Scientist: What stands out on this target is a phenylalanine in its last helix, with a second one right behind it. The target is a response regulator from Catellatospora, perhaps one domain of it, and the binder is a 75-residue minibinder.
Target: MPDRSPLRILLVEDDAGDALLVADALDTFGLAESIFHVEDGDQALTFLQDASSPRPDLVLLDLNLPRVSGHTVLSAVKNDQRLSTIPVVVFSTSSNPDDVQASYGSHANAYVVKPQDIDGYDEVIGAIYRFFDEIALRSPAPAA
Starting design: EIEVEIYEEEDDDGGGEERFVIYLRDPDSDSPESTERLSFDENQFEEIISDESIKKAIALAEEWFKVMLKVAARQ

The predicted pose of the binder on its target:
Amino acid sequence: MPDRSPLRILLVEDDAGDALLVADALDTFGLAESIFHVEDGDQALTFLQDASSPRPDLVLLDLNLPRVSGHTVLSAVKNDQRLSTIPVVVFSTSSNPDDVQASYGSHANAYVVKPQDIDGYDEVIGAIYRFFDEIALRSPAPAA
Amino acid sequence: EIEVEIYEEEDDDGGGEERFVIYLRDPDSDSPESTERLSFDENQFEEIISDESIKKAIALAEEWFKVMLKVAARQ
Repeated sequence: MPDRSPLRILLVEDDAGDALLVADALDTFGLAESIFHVEDGDQALTFLQDASSPRPDLVLLDLNLPRVSGHTVLSAVKNDQRLSTIPVVVFSTSSNPDDVQASYGSHANAYVVKPQDIDGYDEVIGAIYRFFDEIALRSPAPAA
Repeated sequence: EIEVEIYEEEDDDGGGEERFVIYLRDPDSDSPESTERLSFDENQFEEIISDESIKKAIALAEEWFKVMLKVAARQ
């Protein structure tokens, strides 16, 4: 099936440096124009809820966001029938078990602690991408 | 040797959705980074849940977990 569109990723990340590391890791896969970046939870909800915005195939979600927390974003996505099938991978510096348990309780598809170096970002983001691209949790969308 | 368990569980908040879980563990370690959990709601996993899709998902999850273990050991 060589004709699927590039995986569209919504990156919810307030730290510009971390966002750049994720984008750089994804550049290897030709996704530079398929990455959408928002800097807080409010922007994330606006993007996801706006029918004119591109629908992401995957959300990479930092929990530590200004104004509207990542937990709130996760809950909003998973409680909205239009959005709940979008995979959400939490990608956060927090290894706190309470954050992990709350995230899975709110239906996070995975919880990934941010690596501490550039090679780690390349390897971890690459593994996440390969899983979702190959597994086709977002195969060619059925016509709505 | 990585251990892989695959199971379904009920949503504990009473939402009525079952979850498909791929759980990976390094049995030689008790550390938090010695496990990984990929969890999908019923609507998500029905598109990937076939005998052949499950085997591919397991293989990719094992590759993911090996990467996570390697990165954690380096940090």
How does the starting design meet that pair?

Colleague: The pair is F131 and F132. Binder L38, F40, L60 and W64 all pack on F131, and F40 and W64 also reach F132. Beside them, the binder's third strand runs along the target's Y104 and N109, held partly by backbone H-bonds. At the far end of the binder's second helix, K70 and R74 form salt bridges with the acidic E123, and R74 with D117 too. Structures and binding effects alike are computed here, not measured.

Scientist: The first trial changes two of the residues on that pair, F40 on strand 3 and W64 on helix 2. True or false: F40→M + W64→A strengthens binding to the target.

Colleague: False; binding is predicted to get far weaker. F40 packs on N109, F131 and F132, and W64 on A110, I128, F131 and F132. The variant has no pose reliable enough to show what replaces those contacts. Probably alanine is too small to cover what tryptophan covered, but the swaps can't be judged apart. The baseline stays.

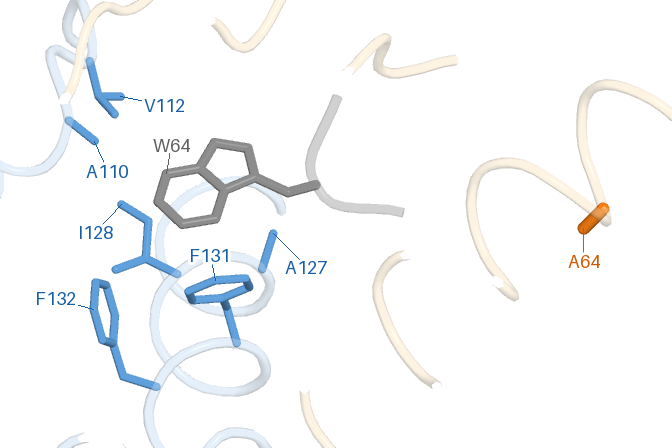
W64→A laid onto the earlier design's pose near target F131 and F132, with the old side chain gray, the new one orange and the target's residues blue. These views use one predicted model apiece and draw its polar contacts as dashes; the discussion ignores those that don't recur across predictions.

Scientist: Next, strand 3 and the end of helix 2. Is the E36→A + R37→Q + R74→Y variant a weaker or stronger partner for the target?

Colleague: Weaker, by prediction. Q37 keeps R37's packing on Y104 and its backbone H-bond there. E36 only grazed Y104, A110 and Y111, and A36 holds nothing steadily. Y74 loses the salt bridges to D117 and E123, likely because tyrosine lacks arginine's positive charge. F40 also lets go of N109, and V71 of E123. The baseline is unchanged.

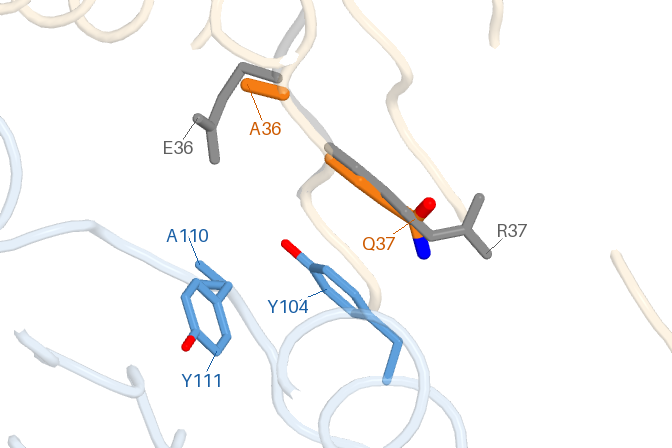
R37→Q and E36→A near target Y104, A110 and Y111.

Scientist: What happens to affinity for the target when E47→R + A61→I is introduced into the binder, one swap on each helix?

Colleague: Predicted affinity falls, even though both swaps add contacts. R47 packs on L137 and H-bonds to the backbone of R138, where E47 had only brushed L137. I61 now packs on F131. Elsewhere, R19 loses its H-bond to the backbone of Y104, L38 its packing on F131, and F40 its packing on N109. Perhaps the larger side chains gain their contacts at the expense of older ones. The baseline stays.

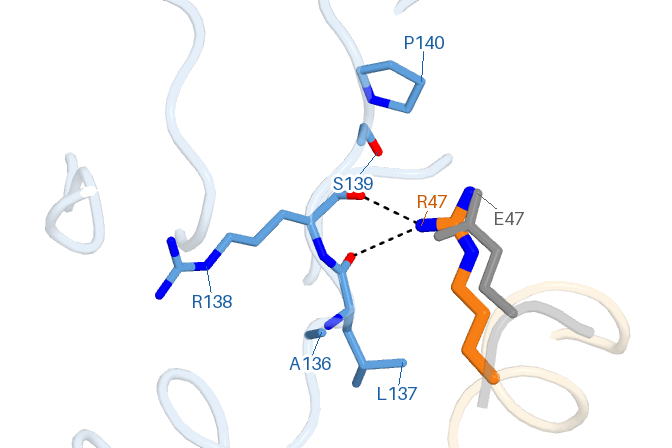
E47→R near target L137 and R138.

Scientist: Now two helix 2 positions, one greasy and one charged. True or false: L60→Y + K70→L strengthens binding to the target.

Colleague: False; the model expects far weaker binding. L60 packs on F131, E134 and I135, while K70 pairs with E123. No dependable pose shows what Y60 and L70 do. Leucine carries no charge, so it can't replace the salt bridge, though Y60 may be just as much to blame. The baseline holds.

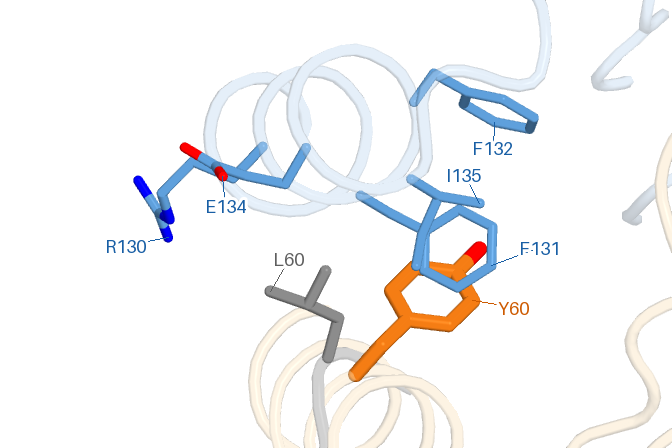
L60→Y laid onto the earlier design's pose near target F131, E134 and I135.

Scientist: Position 64 again, this time with D51 on helix 1, which has no steady contact. Is the D51→N + W64→M variant a weaker or stronger partner for the target?

Colleague: Stronger, it is predicted, so both swaps join the baseline. M64 keeps I128 and F131, gains A127, and gives up A110 and F132. N51 just grazes L137. E36 gains an H-bond to Y104, but R19 loses its H-bond to that residue's backbone, and F40 lets go of N109 and F132. Methionine is nonpolar and flexible, which may suit this greasy patch, but the contacts alone don't explain the gain.

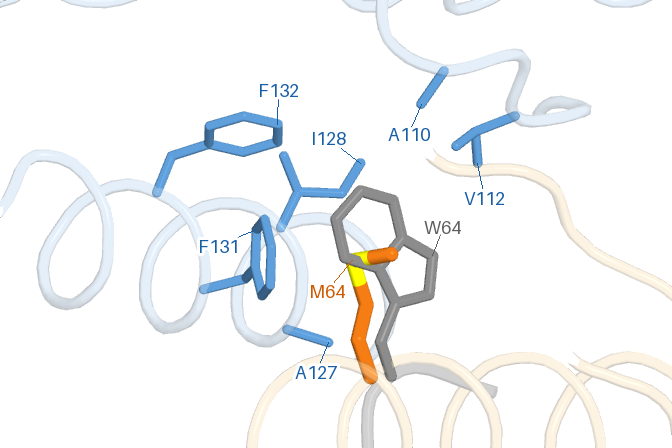
W64→M near target A127, I128 and F131.

Scientist: What happens to affinity for the target when S53→W + M68→V is introduced into the binder? S53 is in a loop, away from the target, and M68 is on helix 2.

Colleague: Predicted affinity falls a long way. M68 packs on V112, and the variant gives no trustworthy view of V68. Valine is shorter than methionine and may not fill the same space, but bulky W53 could equally be the problem. The baseline stays.

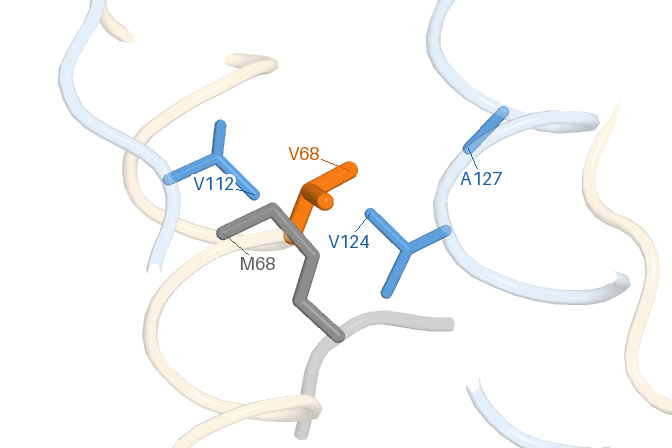
M68→V near target V112, V124 and A127.

Scientist: True or false: E36→D + K56→W + R74→N strengthens binding to the target. That is one strand 3 position and two on helix 2.

Colleague: False; binding is predicted to be far weaker. In the baseline, E36 H-bonds to Y104, K56 only grazes E134, and R74 pairs with E123. The variant's pose is too uncertain to read. Asparagine has no charge to offer E123, a plausible part of the loss, but three swaps came together. The baseline is kept.

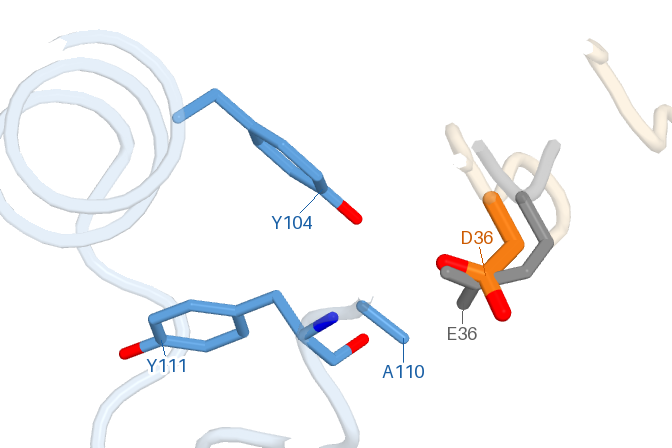
E36→D laid onto the earlier design's pose near target Y104, A110 and Y111.

Scientist: Is the L38→A + E47→F variant a weaker or stronger partner for the target? L38 is on strand 3 and E47 on helix 1.

Colleague: Much weaker, according to the predictions. L38 packs on F131, while E47 only skims A136, L137 and S139. The new contacts can't be read with any confidence. Alanine is probably too small to cover F131 as leucine does, though F47's share is unknown. The baseline stands.

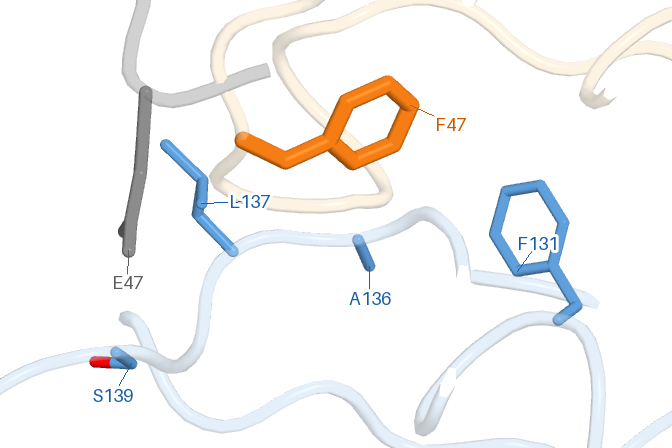
E47→F near target F131, A136 and L137.

Scientist: What happens to affinity for the target when I48→A + L60→F + V71→E is introduced into the binder? All three sit on the helices.

Colleague: Predicted affinity drops sharply. I48 packs on I135 and L137, L60 on F131 and E134, and V71 on P115, G120, E123 and V124. None of the replacements can be placed reliably. E71 would put a negative charge near the negative E123, a likely handicap, but the trial doesn't separate the three. The baseline stays.

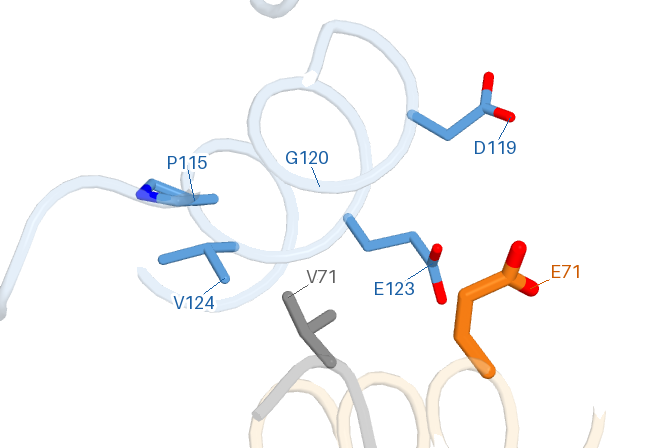
V71→E laid onto the earlier design's pose near target G120, E123 and V124.

Scientist: True or false: E36→D + Q75→G strengthens binding to the target. Q75 is at the binder's tail end.

Colleague: False; far weaker binding is predicted. Q75 packs on P115 and Q116 and H-bonds to the backbone of Q116. Glycine has no side chain with which to do that, a probable cost. E36, which H-bonds to Y104, changes too, and the pose is unreliable, so the blame stays shared. The baseline is unchanged.

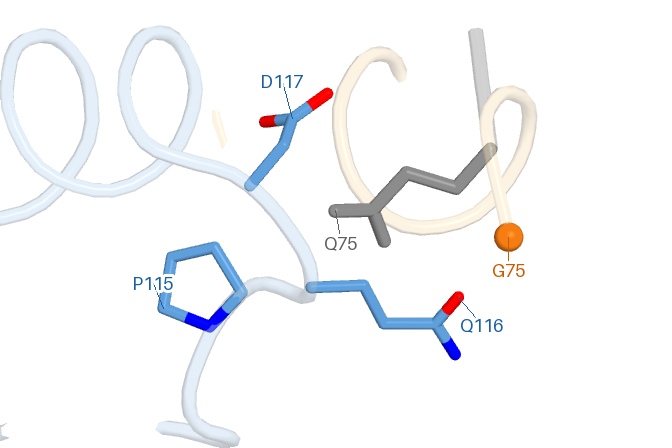
Q75→G near target P115, Q116 and D117.

Scientist: Is the P27→L + E36→L variant a weaker or stronger partner for the target? P27 lies in a loop that doesn't touch the target.

Colleague: Stronger, the predictions suggest, and both swaps are carried forward. Yet L36 loses the H-bond to Y104 and makes no steady contact, and L27 touches nothing either. The contacts don't explain this gain, and neither swap can claim it alone.

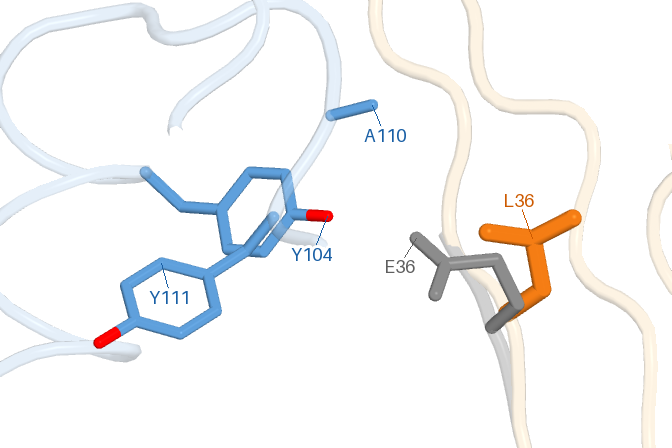
E36→L near target Y104, A110 and Y111.

Scientist: What happens to affinity for the target when R19→K + R74→T is introduced into the binder? R19 is on strand 2.

Colleague: Predicted affinity falls. K19 swaps packing on H107 for an H-bond to the backbone of Y104. T74 loses the salt bridges to D117 and E123, presumably because threonine is uncharged. F40 gains N109, F132 and I135, but D11 loses H107, Q44 loses L137, and E47 loses its H-bond to the backbone of R138. The baseline stays.

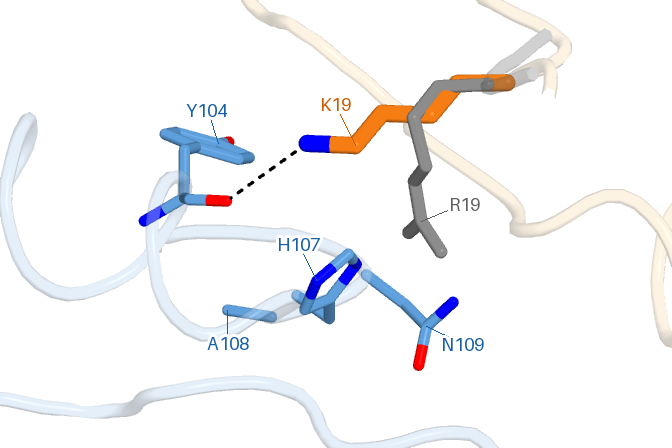
R19→K near target Y104, H107 and N109.

Scientist: True or false: D11→N + I48→G strengthens binding to the target. D11 is on strand 1, I48 on helix 1.

Colleague: False; binding is predicted to get weaker. D11 both packs on and H-bonds to H107, which N11 barely meets. I48 packs on I135 and L137, and G48 reaches neither, as expected without a side chain. F45 and L60 pick up I135 and V67 picks up V124, while S39 loses Y104 and both Q44 and E47 lose L137. The baseline holds.

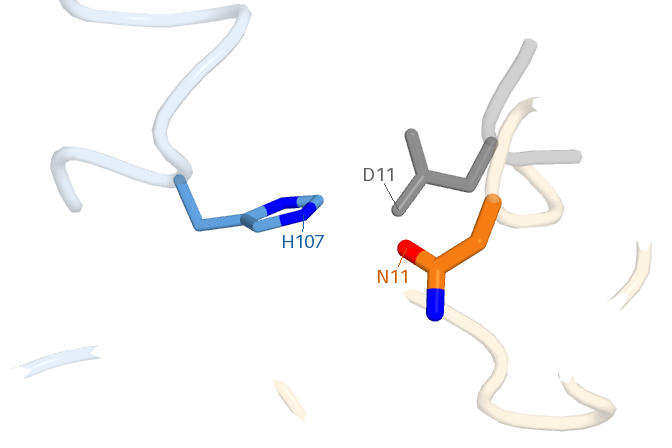
D11→N near target H107.

Scientist: Is the E47→Q + V67→T variant a weaker or stronger partner for the target, with one swap on each helix?

Colleague: Apparently neither; predicted binding is about the same. T67 keeps V67's packing on E123 and A127, perhaps because the two side chains are similar in size. Q47 still packs on L137 but drops the H-bond to the backbone of R138, and I48 lets go of L137. The baseline stays as it was.

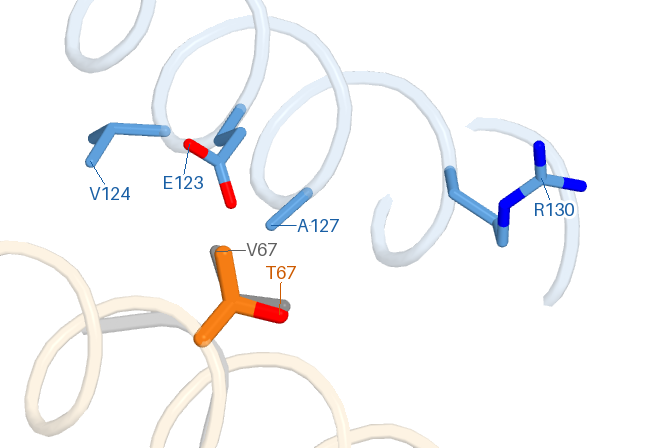
V67→T near target E123, V124 and A127.

Scientist: Now the same pair plus E52 on helix 1, which only grazes E134 and I135. What happens to affinity for the target when E47→Q + E52→V + V67→T is introduced into the binder?

Colleague: Predicted affinity rises, and all three swaps enter the baseline. V52 packs on I135, T67 keeps E123 and A127, and Q47 only grazes A136. Since the other two made little difference as a pair, the gain traces to E52→V, at least alongside them. A nonpolar valine plausibly suits I135 better than a charged glutamate.

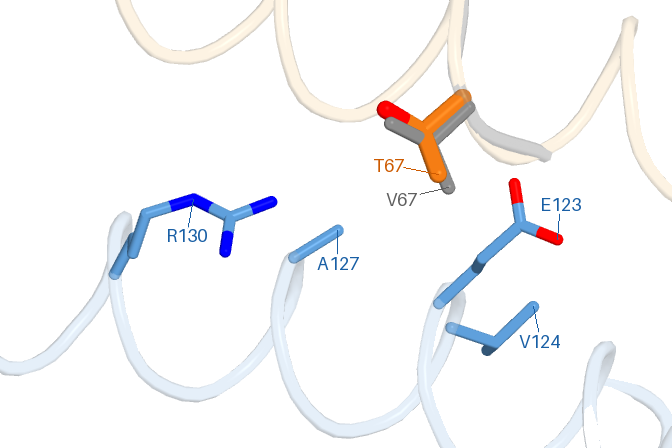
V67→T, from the trial that also includes E52→V, near target E123, V124 and A127.

Scientist: True or false: E33→K + F40→W strengthens binding to the target. E33 is in a loop, clear of the target.

Colleague: False; binding is predicted to be far weaker. F40 packs on N109 and F131, and W40 has no believable placement. Tryptophan may simply be too bulky here, though E33→K can't be ruled out as a cause. The baseline stays.

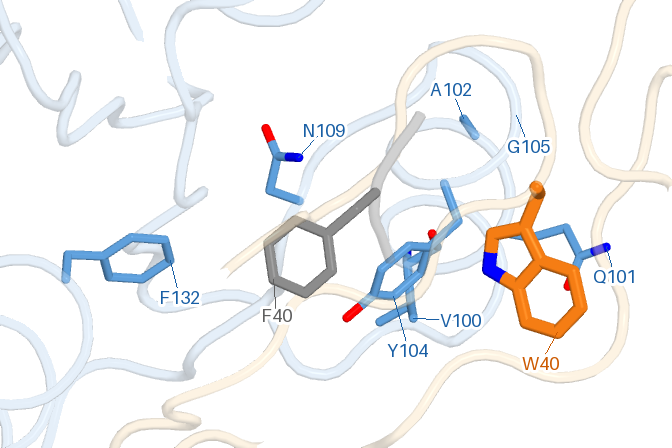
F40→W laid onto the earlier design's pose near target Y104, N109 and F132.

Scientist: Is the S39→D + N43→E variant a weaker or stronger partner for the target? S39 is on strand 3 and N43 on helix 1.

Colleague: Neither, as far as the predictions show. D39 keeps the packing on Y104 and the backbone H-bonds to N109, and adds packing on N109. E43 packs on T85, which N43 only grazed. Backbone H-bonds depend little on the side chain, which may be why position 39 tolerates the change. The baseline stays.

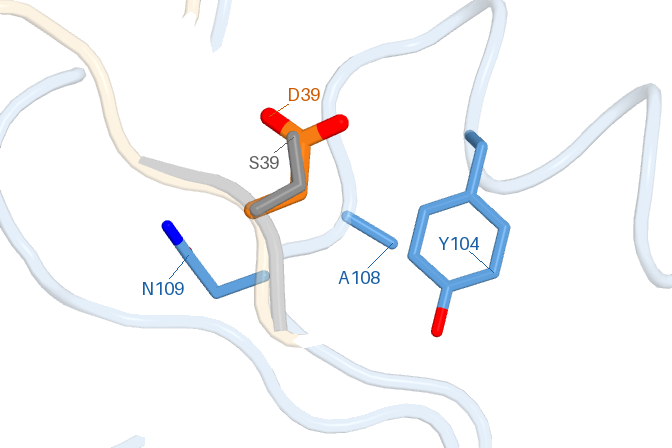
S39→D near target Y104, A108 and N109.

Scientist: So which design ends up best?

Colleague: The baseline set by E47→Q + E52→V + V67→T, which also carries D51→N, W64→M, P27→L and E36→L. It is predicted to bind far better than the starting design.
Final design: EIEVEIYEEEDDDGGGEERFVIYLRDLDSDSPESTLRLSFDENQFEQIISNVSIKKAIALAEEMFKTMLKVAARQ

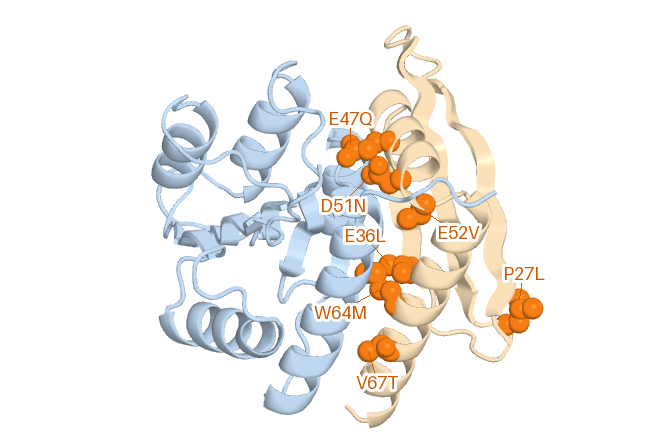
The whole final complex, with the target pale blue, the binder pale orange and the side chains that differ from the start shown as orange spheres.

Scientist: What does this target want from a binder, then?

Colleague: Above all, the predictions favor a well-fitted greasy surface over F131 and I135. That means phenylalanine at 40, leucine at 38 and 60, methionine at 64, isoleucine at 48 and valine at 52. Only the valine's benefit is isolated. Every trial that altered 38, 40, 48 or 60 did worse, always with other swaps present, so trimming them to alanine or glycine, or putting an aromatic at 60, looks risky.

Toward E123 and D117, they favor positive charge: lysine at 70 and arginine at 74. Tyrosine, asparagine and threonine at 74 all came with losses, though never alone. Valine at 71 looks safer than an acid, and glutamine at 75 safer than glycine, with the same caution.

Along Y104 and N109, strand 3's backbone does much of the holding, so the side chain at 39 seems flexible. Position 36 is a puzzle: leucine came with a gain, alanine and aspartate with losses, and the contacts don't say why.